# A nanobody against a Saccharibacteria nucleoid-associated protein

The target is the nucleoid-associated protein HG443_002630 from Candidatus Saccharibacteria.

Target sequence: MAGFKDQMAMMQKLRKAQKELANELVEVEAGDGAVVIQFSGELKVVDVKIDPELIDLDNKAQLEGWIKSAIRDGLKAAQEVATEKMKPLMGGLGGMMGM

The site spans a β-sheet rich in acidic and aliphatic residues, together with neighbouring loops and helices. The binder is a 126-residue nanobody.

Starting sequence: QVQLVETGGGLVQPGGSLRLSCTASGFTVSDYYMRWVRQAPGKGLEWLSGITRNRGIITYADSVKGRFTISRDNAKNTLYLQMNSLQPDDTAVYFCAALSNGDVVYLNSRRGFDYWGQGTQVTVSS

The predicted pose of the binder on its target:
């Protein structure tokens, strides 16, 4: 049975982990470096780089495909990192709440 | 067979500069995503900078942008980190690392990286 002190300690751990999600960074590239995007575990875009020498503006569909792929893969990876960091704490919180 | 060896660390006074080198054997640095990370005593890994395969798109952490410069010399198969305006909180072991395959890189983690160097100590002290 979780006591009041245990609930407060768990909530402090949860707040700390949420703040640390900003430091859980992933970087995704598409088109052999043509598009590079960084995401955080907060699911925020941290940076975007495009190499103009690898971009063919007469083929905009190719660039759009690379951007779509980078966003899709980056959001998935960022969510996975966030889940991995939060999952142990949520299990502990869930147990305390369900008691 | 595959190796990354960092050199160039040492003791430097605040405001000073160092250039770290990371020489690869067993693979070609331009075929890999290369990065510099550091670990201060009692702290986790901190990604500093990376350079992508082929064309070498460069990214920096906000904490070192403007002070540190990553570069790659393909003829020498070597990655560099020029560090300027060093301060005591830059004291750490500095590592280079390589990732051969994958469109996703986990920056503040060893996750997914194929090869790591042994590290070189940088100490910034009066």
């Amino acid at each position: 049975m979780a006591g009041f002190k245990d609930q407060m300690a768990m909530m402090q751990k949860l707040r700390k982990a949420q703040k640390e999600l900003a430091n859980e960074l992933v970087e995704v590239e598409a088109g052999d470096g043509a598009v590079v995007i960084q995401f955080s575990g907060e699911l925020k875009v941290v940076d975007v780089k495009i190499d103009p020498e690898l971009i063919d503006l007469d083929n905009k569909a190719q660039l759009e495909g690379w951007i779509k792929s980078a966003i899709r893969d980056g959001l998935k990876a960022a969510q996975e990192v966030a889940t991995e960091k939060m999952k142990p704490l949520m299990g502990g919180l869930g147990g305390m709440m369900g008691m | 067979q595959v190796q990354l060896v960092e050199t160039g660390g040492g003791l430097v006074q605040p405001g000073g500069s160092l250039r770290l080198s990371c020489t690869a054997s067993g693979f070609t640095v331009s075929d890999y995503y290369m990065r510099w990370v550091r670990q201060a005593p009692g702290k986790g890994l901190e990604w500093l900078s990376g350079i992508t395969r082929n064309r070498g798109i460069i990214t920096y952490a906000d904490s070192v942008k403007g002070r540190f410069t990553i570069s790659r010399d393909n003829a020498k198969n070597t990655l560099y980190l020029q560090m300027n305006s060093l301060q005591p909180d830059d004291t750490a072991v500095y590592f280079c690392a390589a990732l051969s395959n994958g469109d996703v890189v986990y920056l503040n983690s060893r996750r997914g990286f194929d090869y790591w160097g042994q590290g070189t100590q940088v100490t910034v002290s009066s």

Residues are numbered sequentially along each chain, not by an antibody scheme. All structures and binding outcomes described here are computed rather than measured.

At the start, the binder's CDR3 loop pairs with a target strand: Asp103, Val105 and Leu107 form backbone hydrogen bonds with target Glu29, Glu27 and Leu25, respectively. CDR2 lies near target Asp51. Each candidate is made from the best design so far, called the template.

## 1. Asn101 to Arg

Binder Asn101, in CDR3, has no lasting contact with the target. Carrying Arg here, the binder is unchanged in predicted binding relative to the template. Arginine also finds no steady partner, which probably explains why its charge adds nothing.

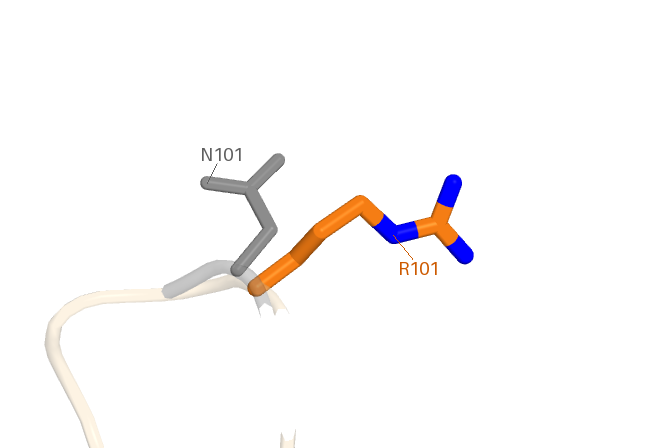
Asn101 to Arg, with the old side chain gray and the new one orange; target residues, blue in close-ups, are too distant to appear here. Only one of the repeated predictions is pictured each time, with dashes for its possible hydrogen bonds; the text counts only contacts that most of the models share.

## 2. Tyr106 to Phe

Binder Tyr106, in CDR3, rests against target Val26, Ala77 and Val81. Against the template, Phe likely ties on binding. It covers the same nonpolar patch, suggesting that the hydroxyl is dispensable.

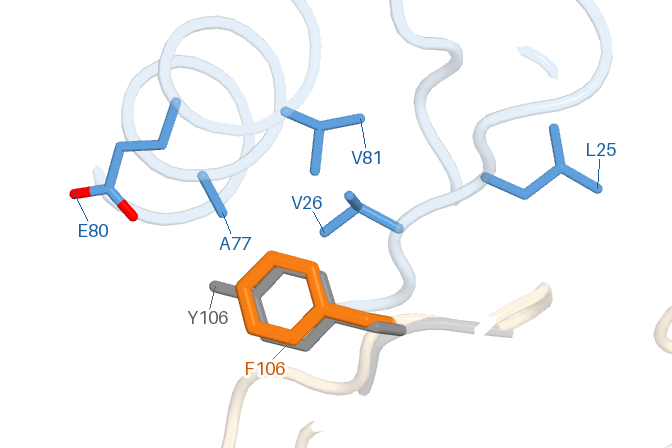
Tyr106 to Phe beside target Val26, Ala77 and Val81.

## 3. Val104 to Asp and Asn108 to Asp

In CDR3, Val104 touches target Val28, and Asn108 hydrogen-bonds to the backbone of target Asn23. Once both become Asp, the nanobody is a weaker binder in prediction. No reliable bound arrangement emerges. Added negative charge may suit this acidic site poorly, but the edits cannot be judged separately.

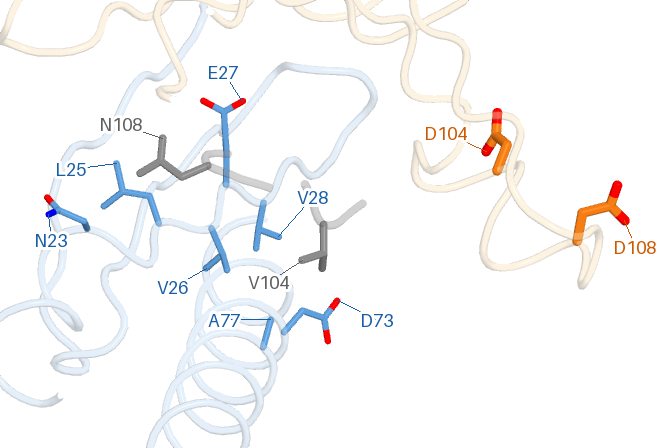
Val104 to Asp and Asn108 to Asp, overlaid on the template's pose near target Asn23, Val28 and Asp73.

## 4. Arg53 to Tyr and Val105 to Phe

Arg53, in CDR2, grazes target Glu29, while binder Val105 pairs with the backbone of target Glu27. With both aromatic replacements, predicted binding stays level with the template. Phe105 keeps the pairing and leans on Glu27; binder Arg35 gains a salt bridge to Glu27, and binder Asn54 meets target Asp32. Extra contacts need not bring an advantage.

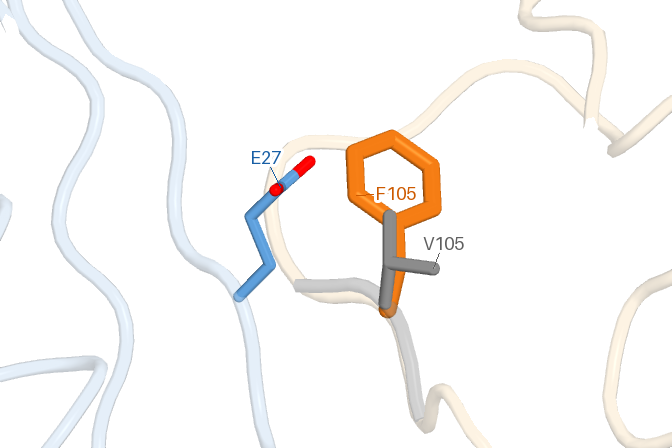
Val105 to Phe beside target Glu27.

## 5. Asn108 to Leu

This edit replaces the binder amide that bonds to the backbone of target Asn23. Against the template, Leu likely loses on binding. The candidate cannot be placed with confidence, plausibly because leucine, though similar in size, has no side-chain hydrogen bond to offer.

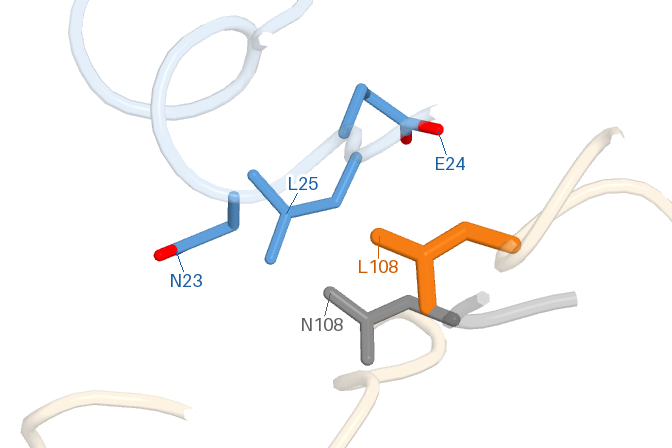
Asn108 to Leu near target Asn23, Glu24 and Leu25.

## 6. Asp103 to Tyr

Binder Asp103 pairs with the backbone of target Glu29, bringing like charges close. Once Tyr is introduced, the binder is expected to be neither tighter nor weaker. Tyrosine preserves the pairing and lies against Glu29. Any relief from repulsion may be offset by the cost of accommodating its ring.

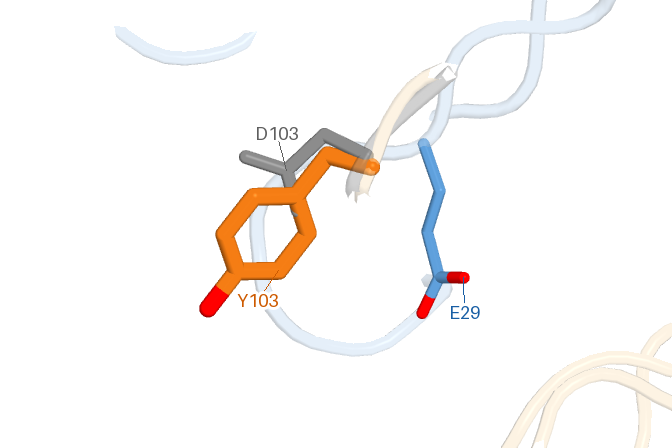
Asp103 to Tyr beside target Glu29.

## 7. Asn108 to Gly

Here the binder side chain that reaches the backbone of target Asn23 is removed. Carrying Gly, the binder is impaired in predicted binding, and its placement becomes uncertain. Since leucine also does poorly, the missing amide is a likelier cause than size.

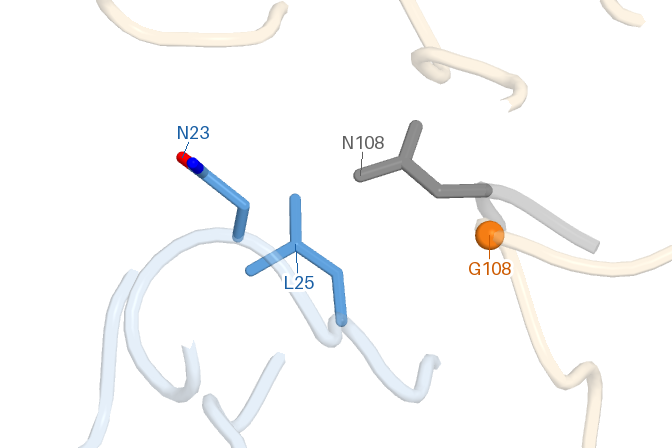
Asn108 to Gly near target Asn23 and Leu25.

## 8. Leu107 to Tyr

Binder Leu107 pairs with the backbone of target Leu25 and nestles among Leu25, Val26, Glu27 and Gln38. Against the template, Tyr likely loses on binding. No dependable complex is obtained. The longer, rigid side chain may fit this space badly and disturb the strand pairing.

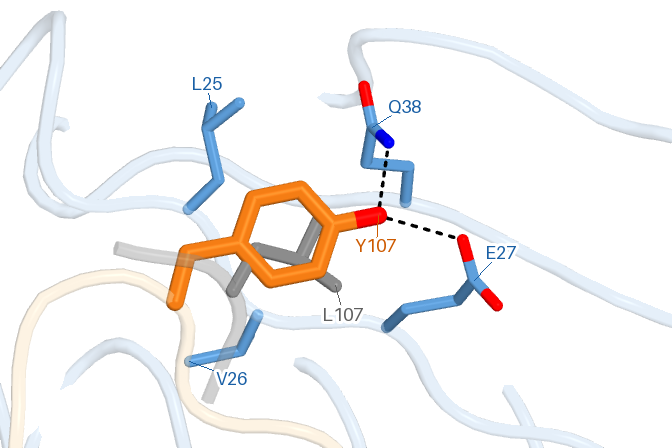
Leu107 to Tyr among target Leu25, Val26, Glu27 and Gln38.

## 9. Thr52 to Ser and Val104 to Tyr

Binder Thr52, in CDR2, touches target Glu29, and binder Val104 touches target Val28. Once both edits are introduced, modelled binding weakens. The bound geometry is unresolved, so crowding by tyrosine and loss of threonine's methyl group both remain possible causes.

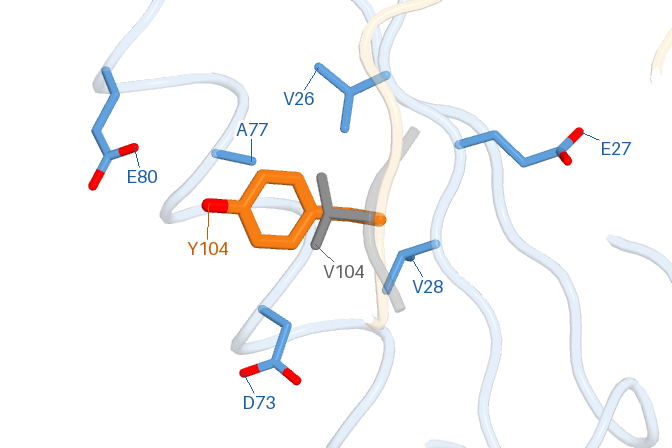
Val104 to Tyr near target Val28, Asp73 and Ala77.

## 10. Asp103 to Gly

Binder Asp103 holds its carboxylate near that of target Glu29 while their backbones pair. Carrying Gly, the binder is improved in predicted binding and becomes the template. The backbone bond survives, and binder Arg53 gains a salt bridge to target Asp32. Removing repulsion probably helps, but tyrosine also removes the charge without benefit, so glycine's smallness or backbone freedom may matter too.

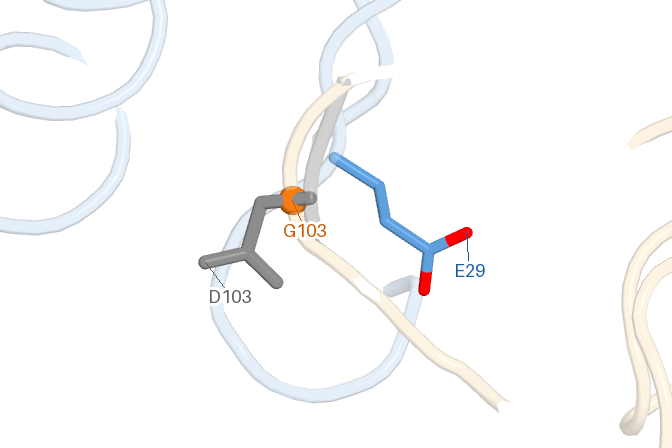
Asp103 to Gly beside target Glu29.

## 11. Ile57 to Gln

Ile57, in CDR2, lies against target Val36, Lys49 and Asp51. Against the new template, Gln likely ties on binding. It retains Val36 and Lys49 and hydrogen-bonds to the Lys49 backbone, perhaps compensating for lost contact with Asp51.

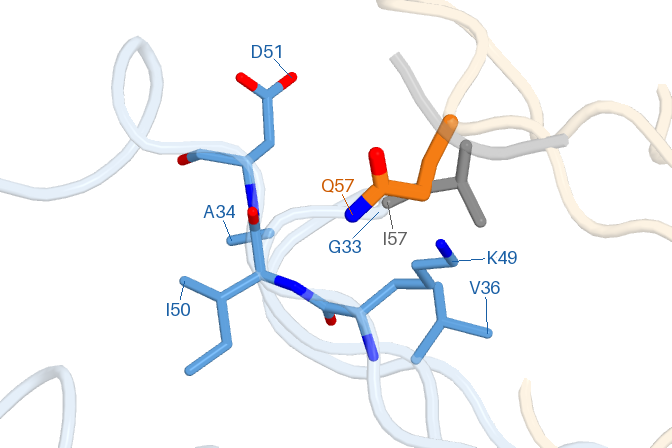
Ile57 to Gln near target Val36, Lys49 and Asp51.

## 12. Ile57 to Arg and Arg111 to Lys

Binder Ile57 covers target Val36, Lys49 and Asp51, while Arg111, in CDR3, forms salt bridges with target Glu80 and Glu84. With both edits introduced, the binder is predicted to be weaker. It has no trustworthy pose. Arg57 might be repelled by target Lys49, or Lys111 might bridge the glutamates less well.

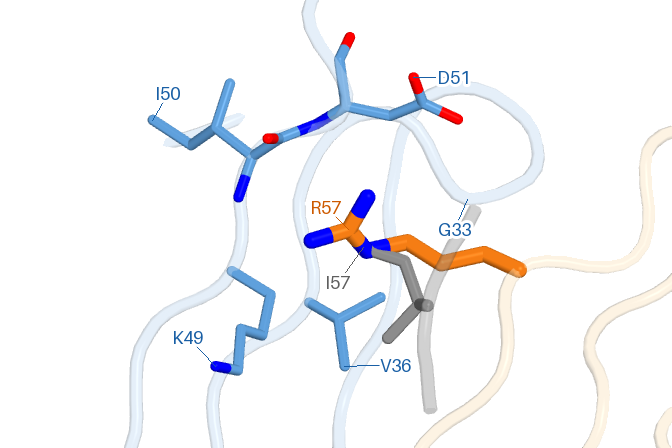
Ile57 to Arg near target Val36, Lys49 and Asp51.

## 13. Asn101 to Ser

In this template, binder Asn101 only brushes target Glu29. Carrying Ser, the binder is unchanged in computed binding. Serine makes no persistent contact, consistent with a peripheral position. New links from binder Arg53 to target Glu29 and binder Thr59 to target Gln38 bring no evident benefit.

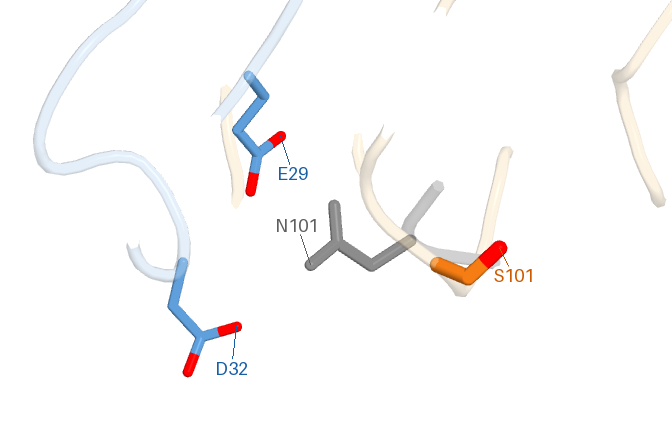
Asn101 to Ser near target Glu29 and Asp32.

## 14. Tyr106 to Phe

Binder Tyr106 still rests on target Val26, Ala77 and Val81, now with Gly103 in its loop. Against this template, Phe likely wins on binding and is carried forward. Its partners are the same. Shedding a hydroxyl may suit the nonpolar patch, but the tie in candidate 2 suggests a dependence on context that the contacts do not explain.

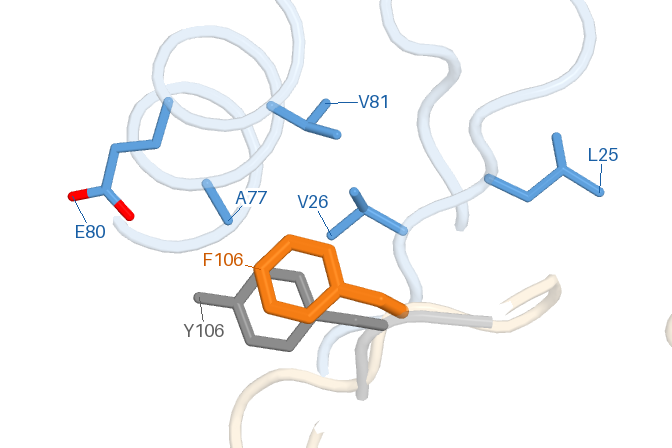
Tyr106 to Phe beside target Val26, Ala77 and Val81.

## 15. Asn54 to Arg

Asn54, in CDR2, hydrogen-bonds to target Asp51. Once Arg is introduced, the binder is expected to bind more weakly. Arginine forms a salt bridge with target Asp32 instead, and binder Ile57 loses contact with target Ile50. The new charge pair apparently fails to repay the disturbed fit.

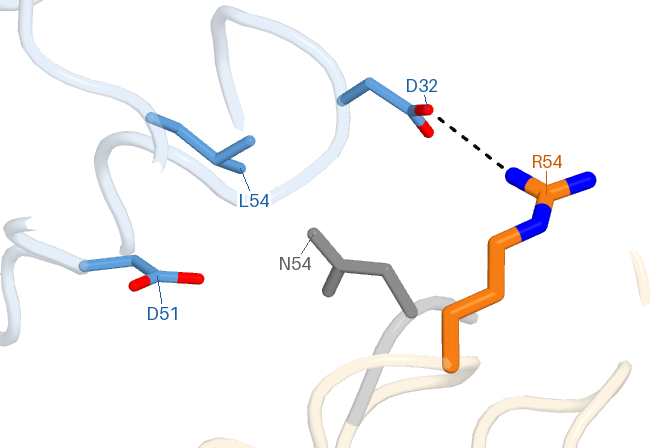
Asn54 to Arg near target Asp32, Asp51 and Leu54.

## 16. Gly102 to Asn and Arg111 to Asn

In CDR3, Gly102 skims target Glu29, and Arg111 forms a salt bridge with target Glu84. Carrying Asn at both positions, the binder is impaired in modelled binding. Asn102 remains marginal, Asn111 has no steady partner, and CDR2 loses its Asn54 bond to target Asp51 and its contact with target Ile50. The missing salt bridge is a plausible cause, though neither edit is tested alone.

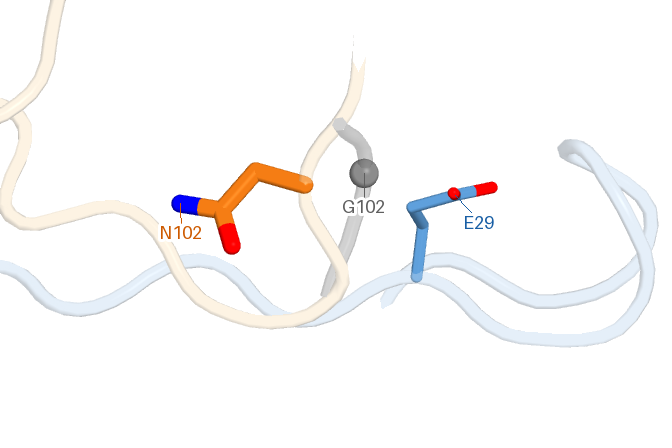
Gly102 to Asn beside target Glu29.

## 17. Asn101 to Arg and Phe106 to Ile

Binder Asn101 has no stable partner, while Phe106 covers target Val26, Ala77 and Val81. Against the template, the pair likely wins on binding, and both edits are kept. Arg101 makes no steady contact, Ile106 retains only Val81, and binder Val104 gains contact with target Asp73. A smaller side chain may let the loop settle, and positive charge may complement the acidic surface at a distance. Arg101 alone ties on an earlier template, which does not settle its role here.

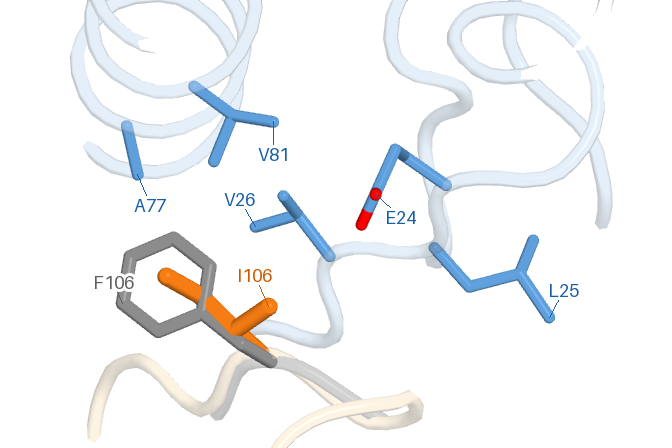
Phe106 to Ile near target Val26, Ala77 and Val81.

## 18. Gly103 to Asn and Arg110 to Pro

Binder Gly103 bonds to target Glu29 through its backbone; Arg110, also in CDR3, has no regular contact. Once both edits are introduced, the binder becomes far weaker in prediction. Asn103 bonds to target Glu29 and Asp73, and CDR2 gains contacts, but in CDR1, Tyr33 loses target Glu29 and Arg35 loses target Glu27. Asparagine may displace this network, or Pro110, though not engaging the target, may distort the loop.

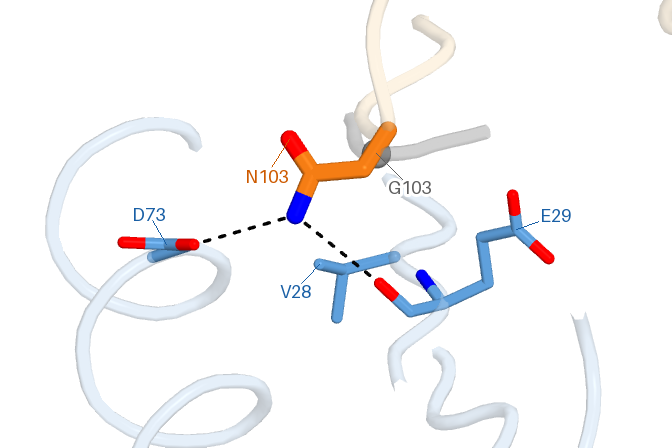
Gly103 to Asn near target Val28, Glu29 and Asp73.

## 19. Ile58 to Pro

Ile58, in CDR2, makes only glancing contact with target Lys49. Carrying Pro, the binder is impaired in predicted binding. That light contact persists, but binder Asn54 loses its bond to target Asp51, and binder Ile57 leaves target Val36 and Ile50. Binder Arg55 gains contacts, including a salt bridge to Asp51. Proline's constrained backbone probably reshapes the loop unfavorably.

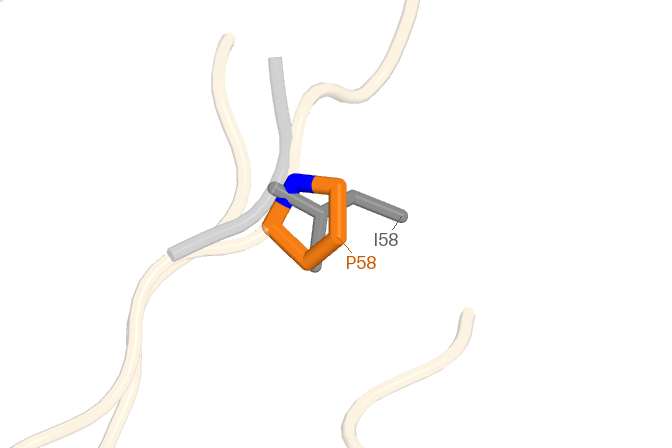
Ile58 to Pro, with no target residue near enough to be drawn.

## What this target wants from a binder

The best design is candidate 17, which differs from the start by Asn101 to Arg, Asp103 to Gly and Tyr106 to Ile. Its predicted binding is far better than the starting design's, and its interface is modelled with moderate confidence.

Final sequence: QVQLVETGGGLVQPGGSLRLSCTASGFTVSDYYMRWVRQAPGKGLEWLSGITRNRGIITYADSVKGRFTISRDNAKNTLYLQMNSLQPDDTAVYFCAALSRGGVVILNSRRGFDYWGQGTQVTVSS

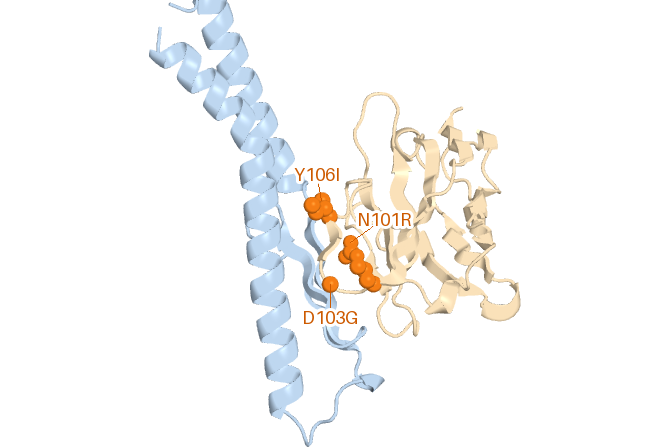
The final complex, with the target pale blue, the binder pale orange and side chains that differ from the start as orange spheres.

The predictions favor a CDR3 whose backbone at positions 103, 105 and 107 pairs with target Glu29, Glu27 and Leu25. Along this binder segment they prefer glycine at 103, leucine at 107, and asparagine at 108 to reach the backbone of target Asn23. Position 106 suits a nonpolar side chain facing target Val81. Compact Val104 fits against target Val28, although its replacements are tested only alongside other edits. Positions 101 and 105 appear more tolerant.

Around this core, the favored design meets target acids with polar or basic partners: binder Tyr33 with Glu29, Arg35 with Glu27, Arg53 with Asp32 and Asn54 with Asp51. Binder Ile57 rests on target Val36 and Ile50, and framework Trp47 on target Leu25 and Gln38.

The predictions disfavor an acid beside target Glu29, tyrosine at binder position 107, loss of the amide at 108, arginine at 54 and proline at 58. Paired edits also urge caution in replacing Arg111 or combining Asn103 with Pro110. Overall, they favor preserving the strand pairing and its surrounding polar network over adding contacts at their expense.